# Reading a nanobody interface, round by round

The target is a DUF2188 domain-containing protein from Bacilli, possibly just one domain of it: MADNKNSDDRNQYFQDRAGTDEANFHVVPNDEEGWAVKKEGEDEPELTTGSKSEAVDKAKEMAKEAGTMAIIHNDEGRIEDQENYRQ

The starting binder is a 122-residue nanobody (VHH): QVQLQESGGGLVQAGGSLRLSCAASGNIFSGYDMGWYRQAPGKERELVAGITYRGTPVYADSVKGRFTISRDNAKNTVYLQMNSLKPEDTAVYYCAVIFLLGGRSGPEVDYWGQGTQVTVSS

Here is the predicted structure of the unmutated complex.
């Protein structure tokens, strides 16, 4: 059953980048395992780890390969750092 | 770290215009999708207009044809030109960085400015 209560065009436009070659990679707090690397638009993290430095390294690696951005959040969820590999 | 500062709000008569500005700190603003949200008293915060990192705009139906979002990456600034204002546009307007971190729904991790009040008198 198609549920269209989220039929706002805004969500569709911003979702068009999600899960594509243009998606950014985020390091975010993860309740279960400390830190997660998440690609925009995907529910499953690329990596979960207790080591923030490992998550940061992985996010930067993936963002560099994709030519996008690594976005690093603090444990309150706010952006604290970023690395831009976009041309 | 990214910080957002809105300006340009105020009191205006119905049919009038205002231009909101959102200055973002940081030297890599150009890679972010940005948006303007608003929250009227007793209502949930809603996305009014968004603009992708490439400059492609999107608008809520209620403001299409009246509002125009734009960005100036050299100045790390997003603008919202609001024309033909109605009393229903009265709200606090927030600039935001937009991310899609979980599935299909709207952003799960938002970064907001402090907000700027827009009041439209009839």
């Amino acid at each position: 059953m198609a549920d269209n209560k989220n039929s706002d065009d805004r969500n569709q436009y911003f979702q068009d980048r999600a899960g594509t070659d243009e998606a950014n990679f985020h390091v975010v707090p993860n309740d279960e395992e400390g830190w997660a690397v998440k690609k925009e638009g995907e529910d499953e993290p690329e990596l979960t780890t207790g080591s923030k430095s490992e998550a940061v390294d992985k996010a930067k690696e993936m963002a560099k390969e994709a030519g996008t951005m690594a976005i690093i959040h603090n444990d309150e969820g706010r952006i604290e750092d970023q690395e831009n590999y976009r041309q | 770290q990214v910080q957002l500062q809105e300006s340009g709000g105020g009191l205006v008569q119905a049919g009038g215009s205002l231009r909101l500005s959102c200055a973002a700190s940081g030297n890599i603003f150009s890679g972010y999708d940005m948006g303007w949200y608003r929250q009227a008293p007793g209502k949930e915060r809603e996305l009014v207009a968004g603009i992708t990192y490439r400059g492609t705009p999107v608008y809520a139906d209620s403001v299409k044809g009246r509002f125009t979002i734009s960005r100036d990456n050299a100045k790390n600034t997003v603008y919202l030109q609001m024309n033909s204002l109605k009393p229903e546009d009265t709200a606090v307007y927030y600039c935001a960085v937009i991310f899609l971190l979980g599935g299909r729904s709207g952003p799960e991790v938002d970064y907001w400015g402090q907000g700027t009040q827009v009041t439209v008198s009839s």

The site spans the target's helical residues R10, F14 and E22, strand residues H26, M69, I71 and Q82, and loop residues including R17, G41, I79 and R86. Numbering runs sequentially along each chain, without an antibody scheme. Every structure and every verdict on binding here is computed, not measured.

Each round mutates the parent sequence, meaning the best design so far, and is judged against it.

## Round 1: position 53

Q: Estimate whether Y to T at position 53, in CDR2, improves, impairs or maintains binding.

A: It likely maintains binding, so the parent sequence stays. The tyrosine rests against the target's R17, E22 and R86 and hydrogen bonds to E22 and R86. The shorter threonine only grazes R17 and E22, while the binder's G31 gains a backbone hydrogen bond to the target's N24. Either the tyrosine contributes little or the new bond compensates.

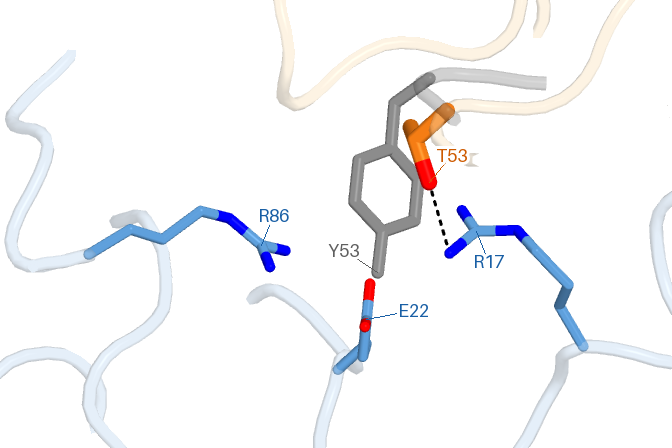
Y to T at position 53 beside target R17, E22 and R86, with the old side chain gray, the new one orange and the target's residues blue. Only one of the repeated predictions is pictured each time, with dashes for its possible hydrogen bonds; a bond that most other predictions lack is treated as absent in the text.

## Round 2: positions 30 and 105

Q: Could you assess whether S to T at position 30 (CDR1), together with S to T at position 105 (CDR3), predicts a better or a worse binder?

A: Neither; the prediction stays comparable, and the pair is set aside. Position 30 skims the target's N84 before and after, while position 105 loses its faint contact with the target's Q15. Adding methyl groups at such marginal positions seems to matter little.

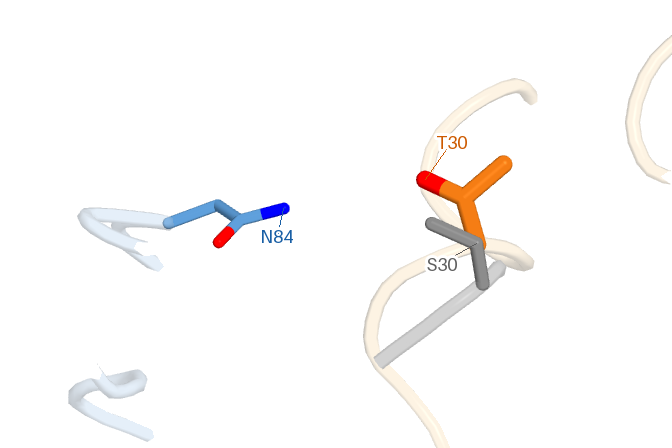
S to T at position 30, with target N84.

## Round 3: position 59

Q: Does Y to N at position 59, in CDR2, make the modelled binder stickier?

A: No, it is predicted to be about equally sticky, and Y59 stays. The tyrosine just brushes the target's R10, and the asparagine just brushes the target's Y13. The ring apparently has little binding work to do.

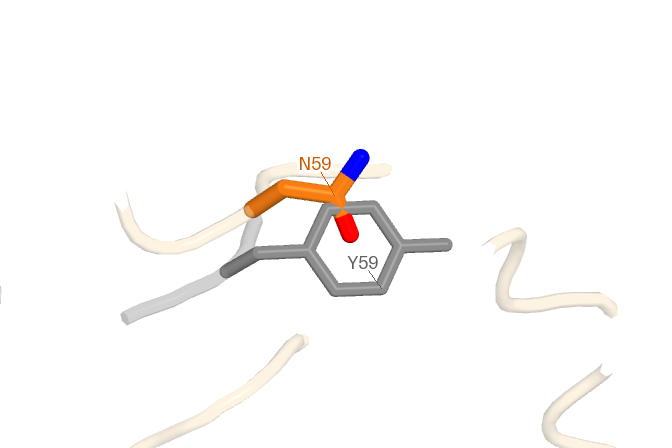
Y to N at position 59, with no target residue close enough to draw.

## Round 4: position 33

Q: Could you tell me whether D to E at position 33, in CDR1, improves the predicted affinity?

A: No, predicted affinity is steady, so D33 is retained. Both acids lie against the target's F14 and form a salt bridge with its R17. The longer glutamate also packs against R17, but the charge pairing seems to work at either length.

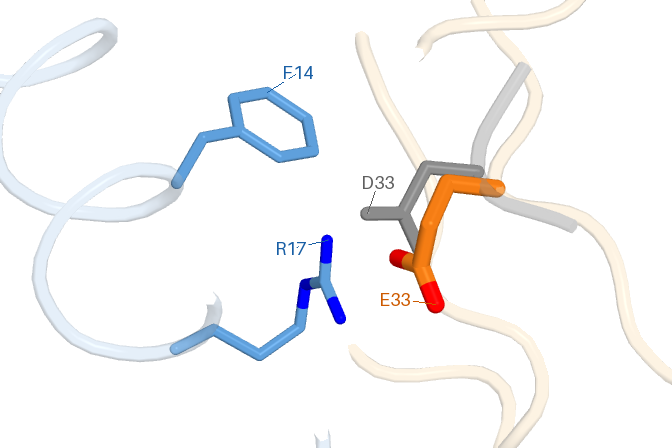
D to E at position 33, with target F14 and R17.

## Round 5: position 99

Q: Claim: the variant with F to Y at position 99, in CDR3, is predicted to bind about as well as the parent sequence. True or false?

A: False; it is predicted to bind better and becomes the parent sequence. Tyrosine keeps the phenylalanine's packing on the target's H26 and I79 and also reaches its H73. The hydroxyl plausibly suits this partly polar, histidine-lined surface, although no new hydrogen bond appears.

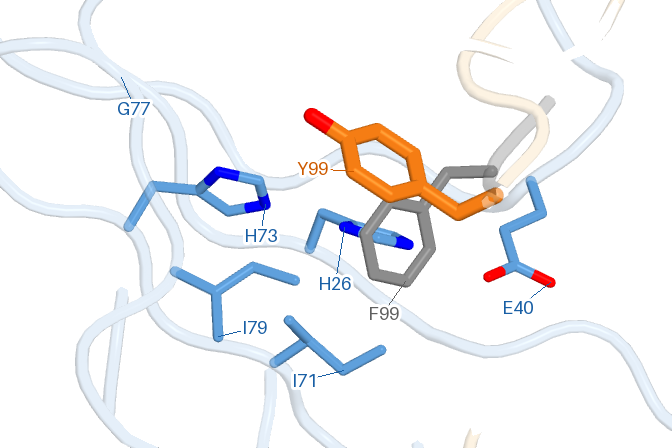
F to Y at position 99, with target residues including H26, H73 and I79.

## Round 6: position 32

Q: Estimate whether Y to F at position 32, in CDR1, improves, impairs or maintains binding.

A: It likely impairs binding, and Y32 stays. Both rings cover the target's hydrophobic M69, I71 and I79, but only tyrosine touches and hydrogen bonds to the target's Q82. Since the mutation removes just the hydroxyl, that bond is the probable reason for the difference.

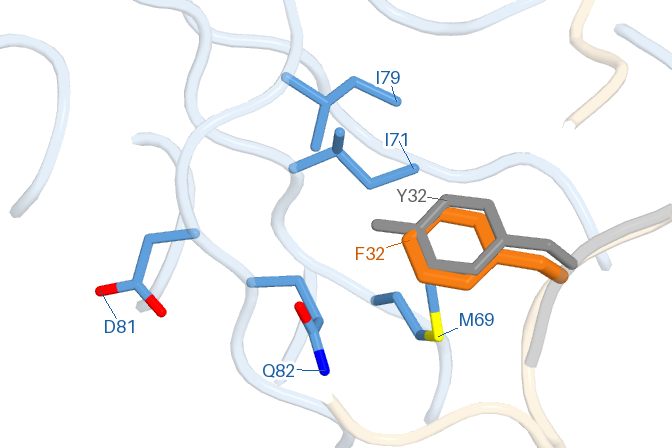
Y to F at position 32, with target residues including M69, I71, I79 and Q82.

## Round 7: position 53

Q: Would you judge whether Y to E at position 53 yields a better or a worse binder in the model?

A: A worse predicted binder, so the mutation is dropped. Glutamate forms salt bridges with the target's R17 and R86 but gives up the tyrosine's hydrogen bond to E22. The pose shifts: the binder's P107 and D110 find new contacts, while its Y32 loses the target's M69, I71 and Q82. Neutral threonine is tolerated here, so the trouble may be a negative charge near the target's E22, or the accompanying displacement of Y32.

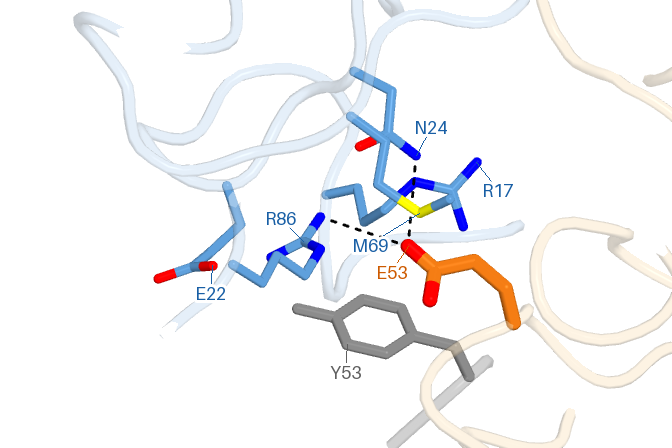
Y to E at position 53, with target residues including R17, E22 and R86.

## Round 8: position 111

Q: Is Y to L at position 111, in CDR3, expected to make this binder stickier?

A: No, it is expected to be less sticky, and Y111 remains. The tyrosine lies against the target's R78 and I79 and hydrogen bonds to the I79 backbone. Leucine keeps only the I79 packing, having no polar group to bond with. New packing by the binder's A60 and L101 apparently cannot make up the loss.

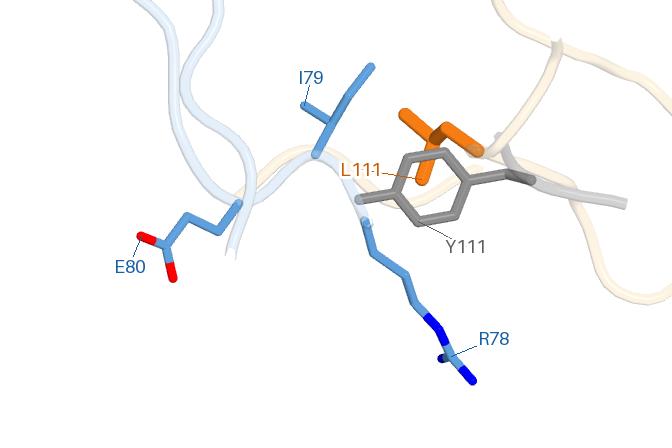
Y to L at position 111, with target R78, I79 and E80.

## Round 9: position 27

Q: I'd be obliged to know whether N to I at position 27, in CDR1, raises the computed affinity.

A: Yes, computed affinity improves, and I27 joins the parent sequence. The asparagine has a backbone hydrogen bond to the target's Q82, whereas isoleucine makes only slight contact there. The binder's neighbouring I28 now bonds to Q82 through its own backbone. The branched side chain may settle the loop more favorably, though the contacts alone do not explain the gain.

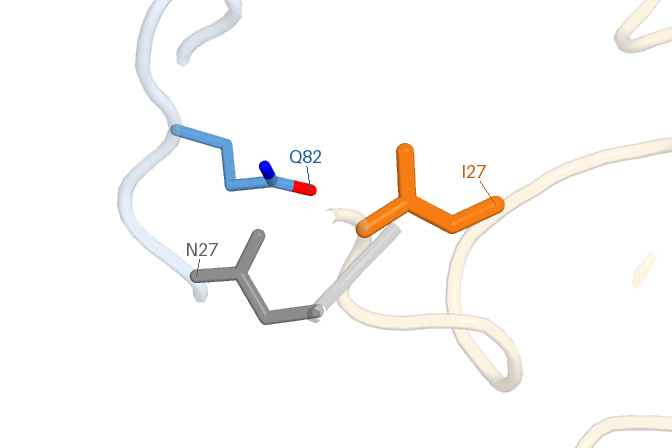
N to I at position 27, with target Q82.

## Round 10: position 102

Q: Claim: G to S at position 102, in CDR3, leaves predicted binding about equal to that of the parent sequence. True or false?

A: False; the variant is predicted to bind better, and S102 is carried forward. Glycine pairs backbone to backbone with the target's E42, while serine hydrogen bonds to the target's D43 instead. A small hydrogen-bond donor suits this acidic loop, and replacing glycine may also steady CDR3.

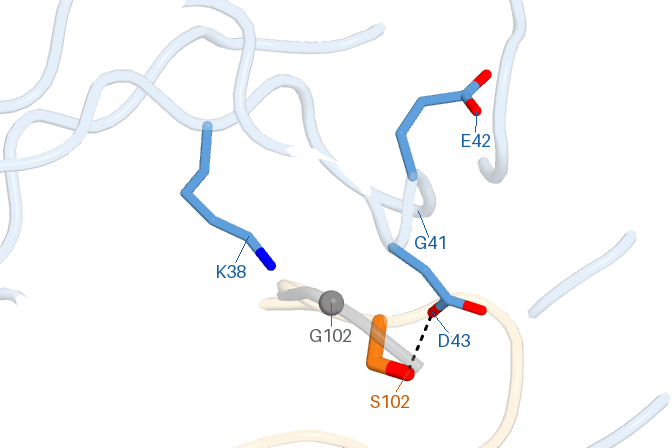
G to S at position 102, with target K38, G41, E42 and D43.

## Round 11: position 99

Q: Estimate whether Y to R at position 99 improves, impairs or maintains binding.

A: It likely impairs binding severely, so Y99 stays. Tyrosine nestles against the target's H26, H73 and I79. With arginine, no reliable bound arrangement emerges, leaving no new contacts to interpret. Since phenylalanine also fits here, this patch probably prefers an aromatic ring to a flexible, charged chain.

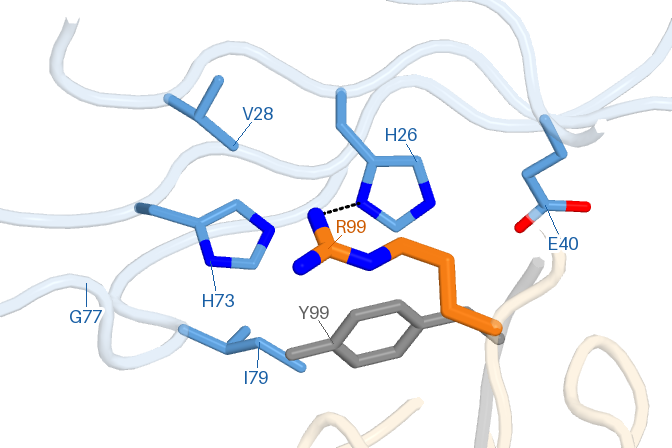
Y to R at position 99, with target residues including H26, H73 and I79.

## Round 12: position 100

Q: Could I trouble you to assess whether L to F at position 100, in CDR3, predicts a better or a worse binder?

A: Neither; predicted binding is comparable, and L100 is kept. Both residues make a main-chain hydrogen bond with the backbone of the target's G41. Phenylalanine adds packing on the target's F14, Q15 and A18 without evident benefit, suggesting that the backbone matters more here than the side chain.

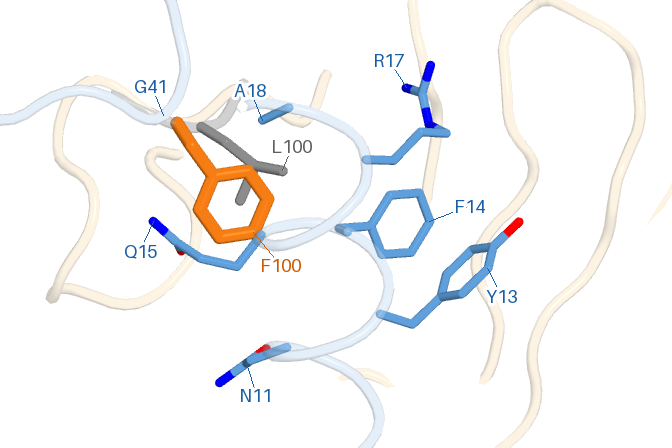
L to F at position 100, with target residues including F14, Q15, A18 and G41.

## Round 13: positions 53 and 98

Q: Do Y to R at position 53 and I to E at position 98 (CDR3) together make the modelled binder stickier?

A: Yes, it is predicted to be stickier, and both enter the parent sequence. R53 trades the tyrosine's hydrogen bonds with the target's E22 and R86 for a bond to the E22 backbone and a salt bridge with E40, despite sitting near the like-charged R17. E98 keeps the isoleucine's packing on the target's Y13 and adds salt bridges with K5 and R10.

The pose shifts, giving CDR1 new contacts with the target's M69, Q82 and R86, while the binder's V2 and Y111 let go of the target's R78. Complementary charges plausibly help, but neither mutation can take the credit alone.

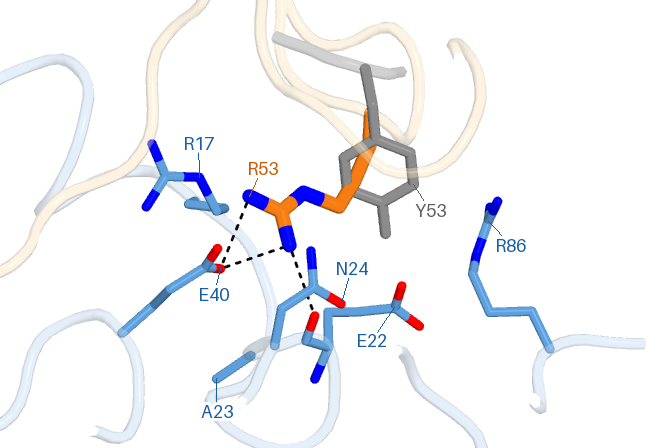
Y to R at position 53, with target residues including R17, E22, E40 and R86.

## Round 14: positions 100 and 110

Q: Can you tell me whether L to F at position 100 plus D to G at position 110, both in CDR3, improves the predicted affinity?

A: No, predicted affinity drops sharply, and the pair is discarded. F100 lies against the target's Y13, F14 and R17 but lacks the leucine's backbone bond to G41. G110 loses the aspartate's light contact with the target's D3 and K5. The pose shifts, and although the binder's L101 and G103 gain backbone bonds, its E98 loses the salt bridge to the target's R10. F100 is harmless in round 12, which casts suspicion on G110, but that round uses a different parent sequence.

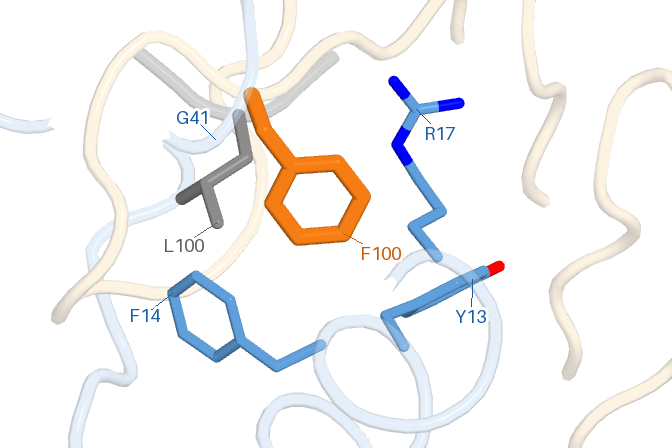
L to F at position 100, with target Y13, F14, R17 and G41.

## Round 15: position 31

Q: Claim: with G to D at position 31, in CDR1, the variant and the parent sequence are expected to bind about equally. True or false?

A: False; the variant is expected to bind far worse, so G31 stays. Aspartate keeps the backbone bond to the target's N24, packs on M69 and R86, and forms a salt bridge with R86. Yet the binder's V2, I27 and I28 lose their packing on the target's I79, Q82 and N84, respectively. A side chain here may crowd CDR1 out of its fit, costing more than the salt bridge returns.

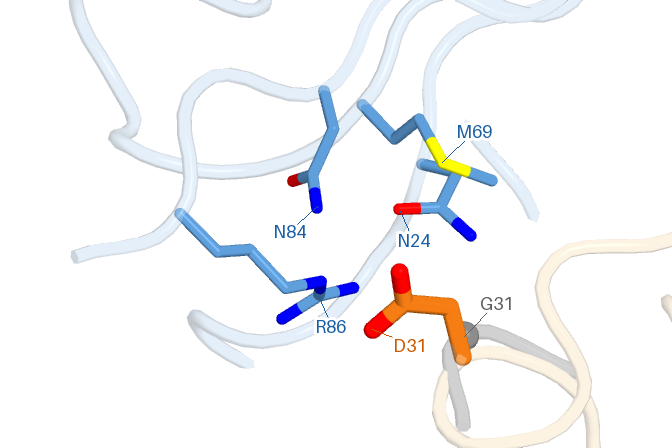
G to D at position 31, with target N24, M69, N84 and R86.

## Round 16: position 100

Q: Estimate whether L to R at position 100 improves, impairs or maintains binding.

A: It likely maintains binding, and the parent sequence is unchanged. Arginine swaps the leucine's packing on the target's F14 for Q15, preserves the backbone pairing with G41 and adds a further hydrogen bond to that backbone. Very different side chains seem acceptable while the main chain stays paired.

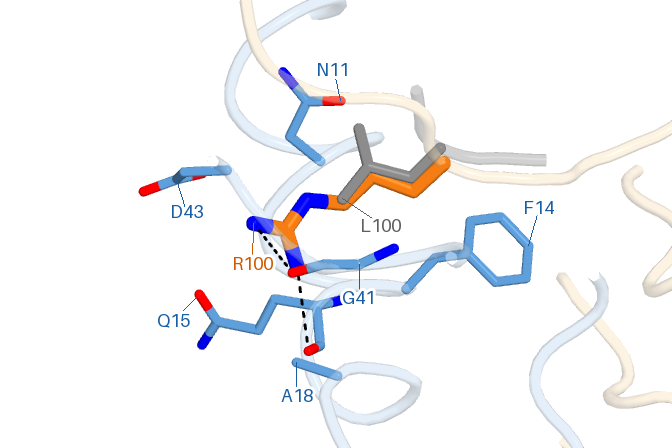
L to R at position 100, with target residues including F14, Q15 and G41.

## Round 17: position 110

Q: Would you assess whether D to F at position 110 gives a better or a worse binder in the model?

A: A far worse predicted binder, so D110 is retained. The aspartate only grazes the target's D3 and K5, and phenylalanine makes no lasting contact. The pose shifts, separating the binder's V2, I27 and E98 from the target's I79, Q82 and R10, respectively. The V2 and E98 losses echo round 14. D110's own contacts cannot explain so large an effect; it may support the shape of CDR3 or the local charge balance.

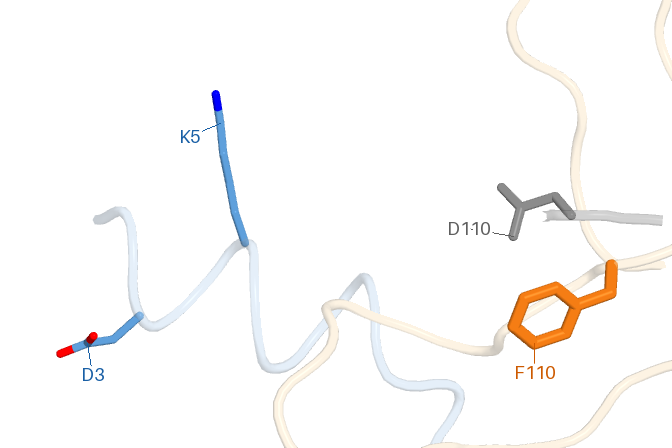
D to F at position 110, with target D3 and K5.

## Round 18: positions 27 and 53

Q: Are I to N at position 27 and R to Y at position 53, taken together, predicted to make this binder stickier?

A: No, it is predicted to be much less sticky, so I27 and R53 stay. Both mutations restore starting residues. N27 loses the isoleucine's packing on the target's Q82. Y53 regains hydrogen bonds to the target's E22 and R86 but forfeits the salt bridge with E40. The pose shifts, and the binder's R104 and P107 gain contacts while its V2, G26 and I28 lose some. The loss at position 27 agrees with round 9, but the blame cannot be divided between the mutations.

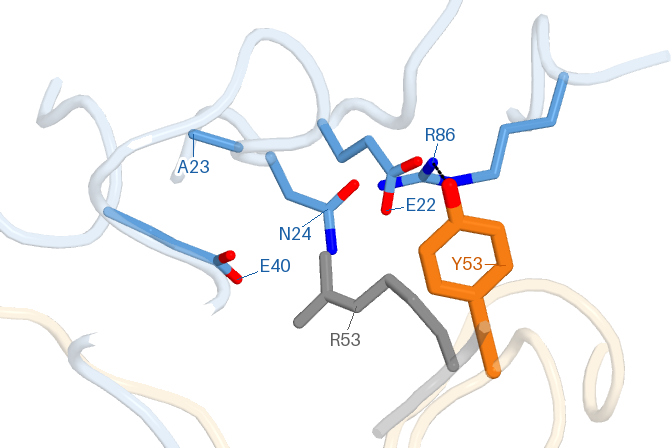
R to Y at position 53, with target residues including E22, E40 and R86.

## The resulting design

The best design comes from round 13 and carries I27, R53, E98, Y99 and S102. It is predicted to bind far better than the starting nanobody, with a confidently modelled interface.

Its sequence is: QVQLQESGGGLVQAGGSLRLSCAASGIIFSGYDMGWYRQAPGKERELVAGITRRGTPVYADSVKGRFTISRDNAKNTVYLQMNSLKPEDTAVYYCAVEYLLSGRSGPEVDYWGQGTQVTVSS

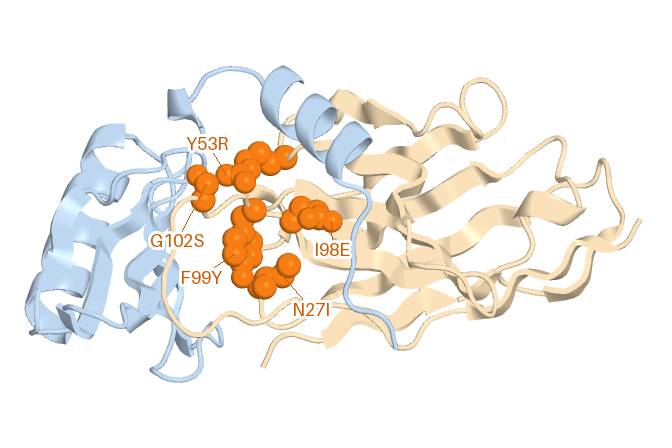
The whole final complex, with the target pale blue, the binder pale orange and the side chains that differ from the start as orange spheres.

## What this target wants

The predictions favor tyrosines at binder positions 32, 99 and 111, gathered around the target's I79. Y32 covers the target's M69 and I71 and bonds to Q82, Y99 meets H26 and H73, and Y111 bonds to the I79 backbone. CDR1 does best with isoleucine at 27 and glycine at 31, while serine at 102 suits the target's acidic loop around D43.

They also favor matched charges: either acid at binder position 33 for the target's R17, and, as a pair, binder R53 for the target's E40 and binder E98 for its K5 and R10. Position 100 accepts varied side chains when its backbone stays paired with the target's G41, and the mutations tried at 30, 59 and 105 make little difference.

The predictions argue against arginine at 99, glutamate at 53, aspartate at 31, phenylalanine at 32, leucine at 111 and replacing D110, however slight its contact looks. A new salt bridge is not enough in these models when it comes at the cost of the binder's fit against the target's M69, I79 and Q82.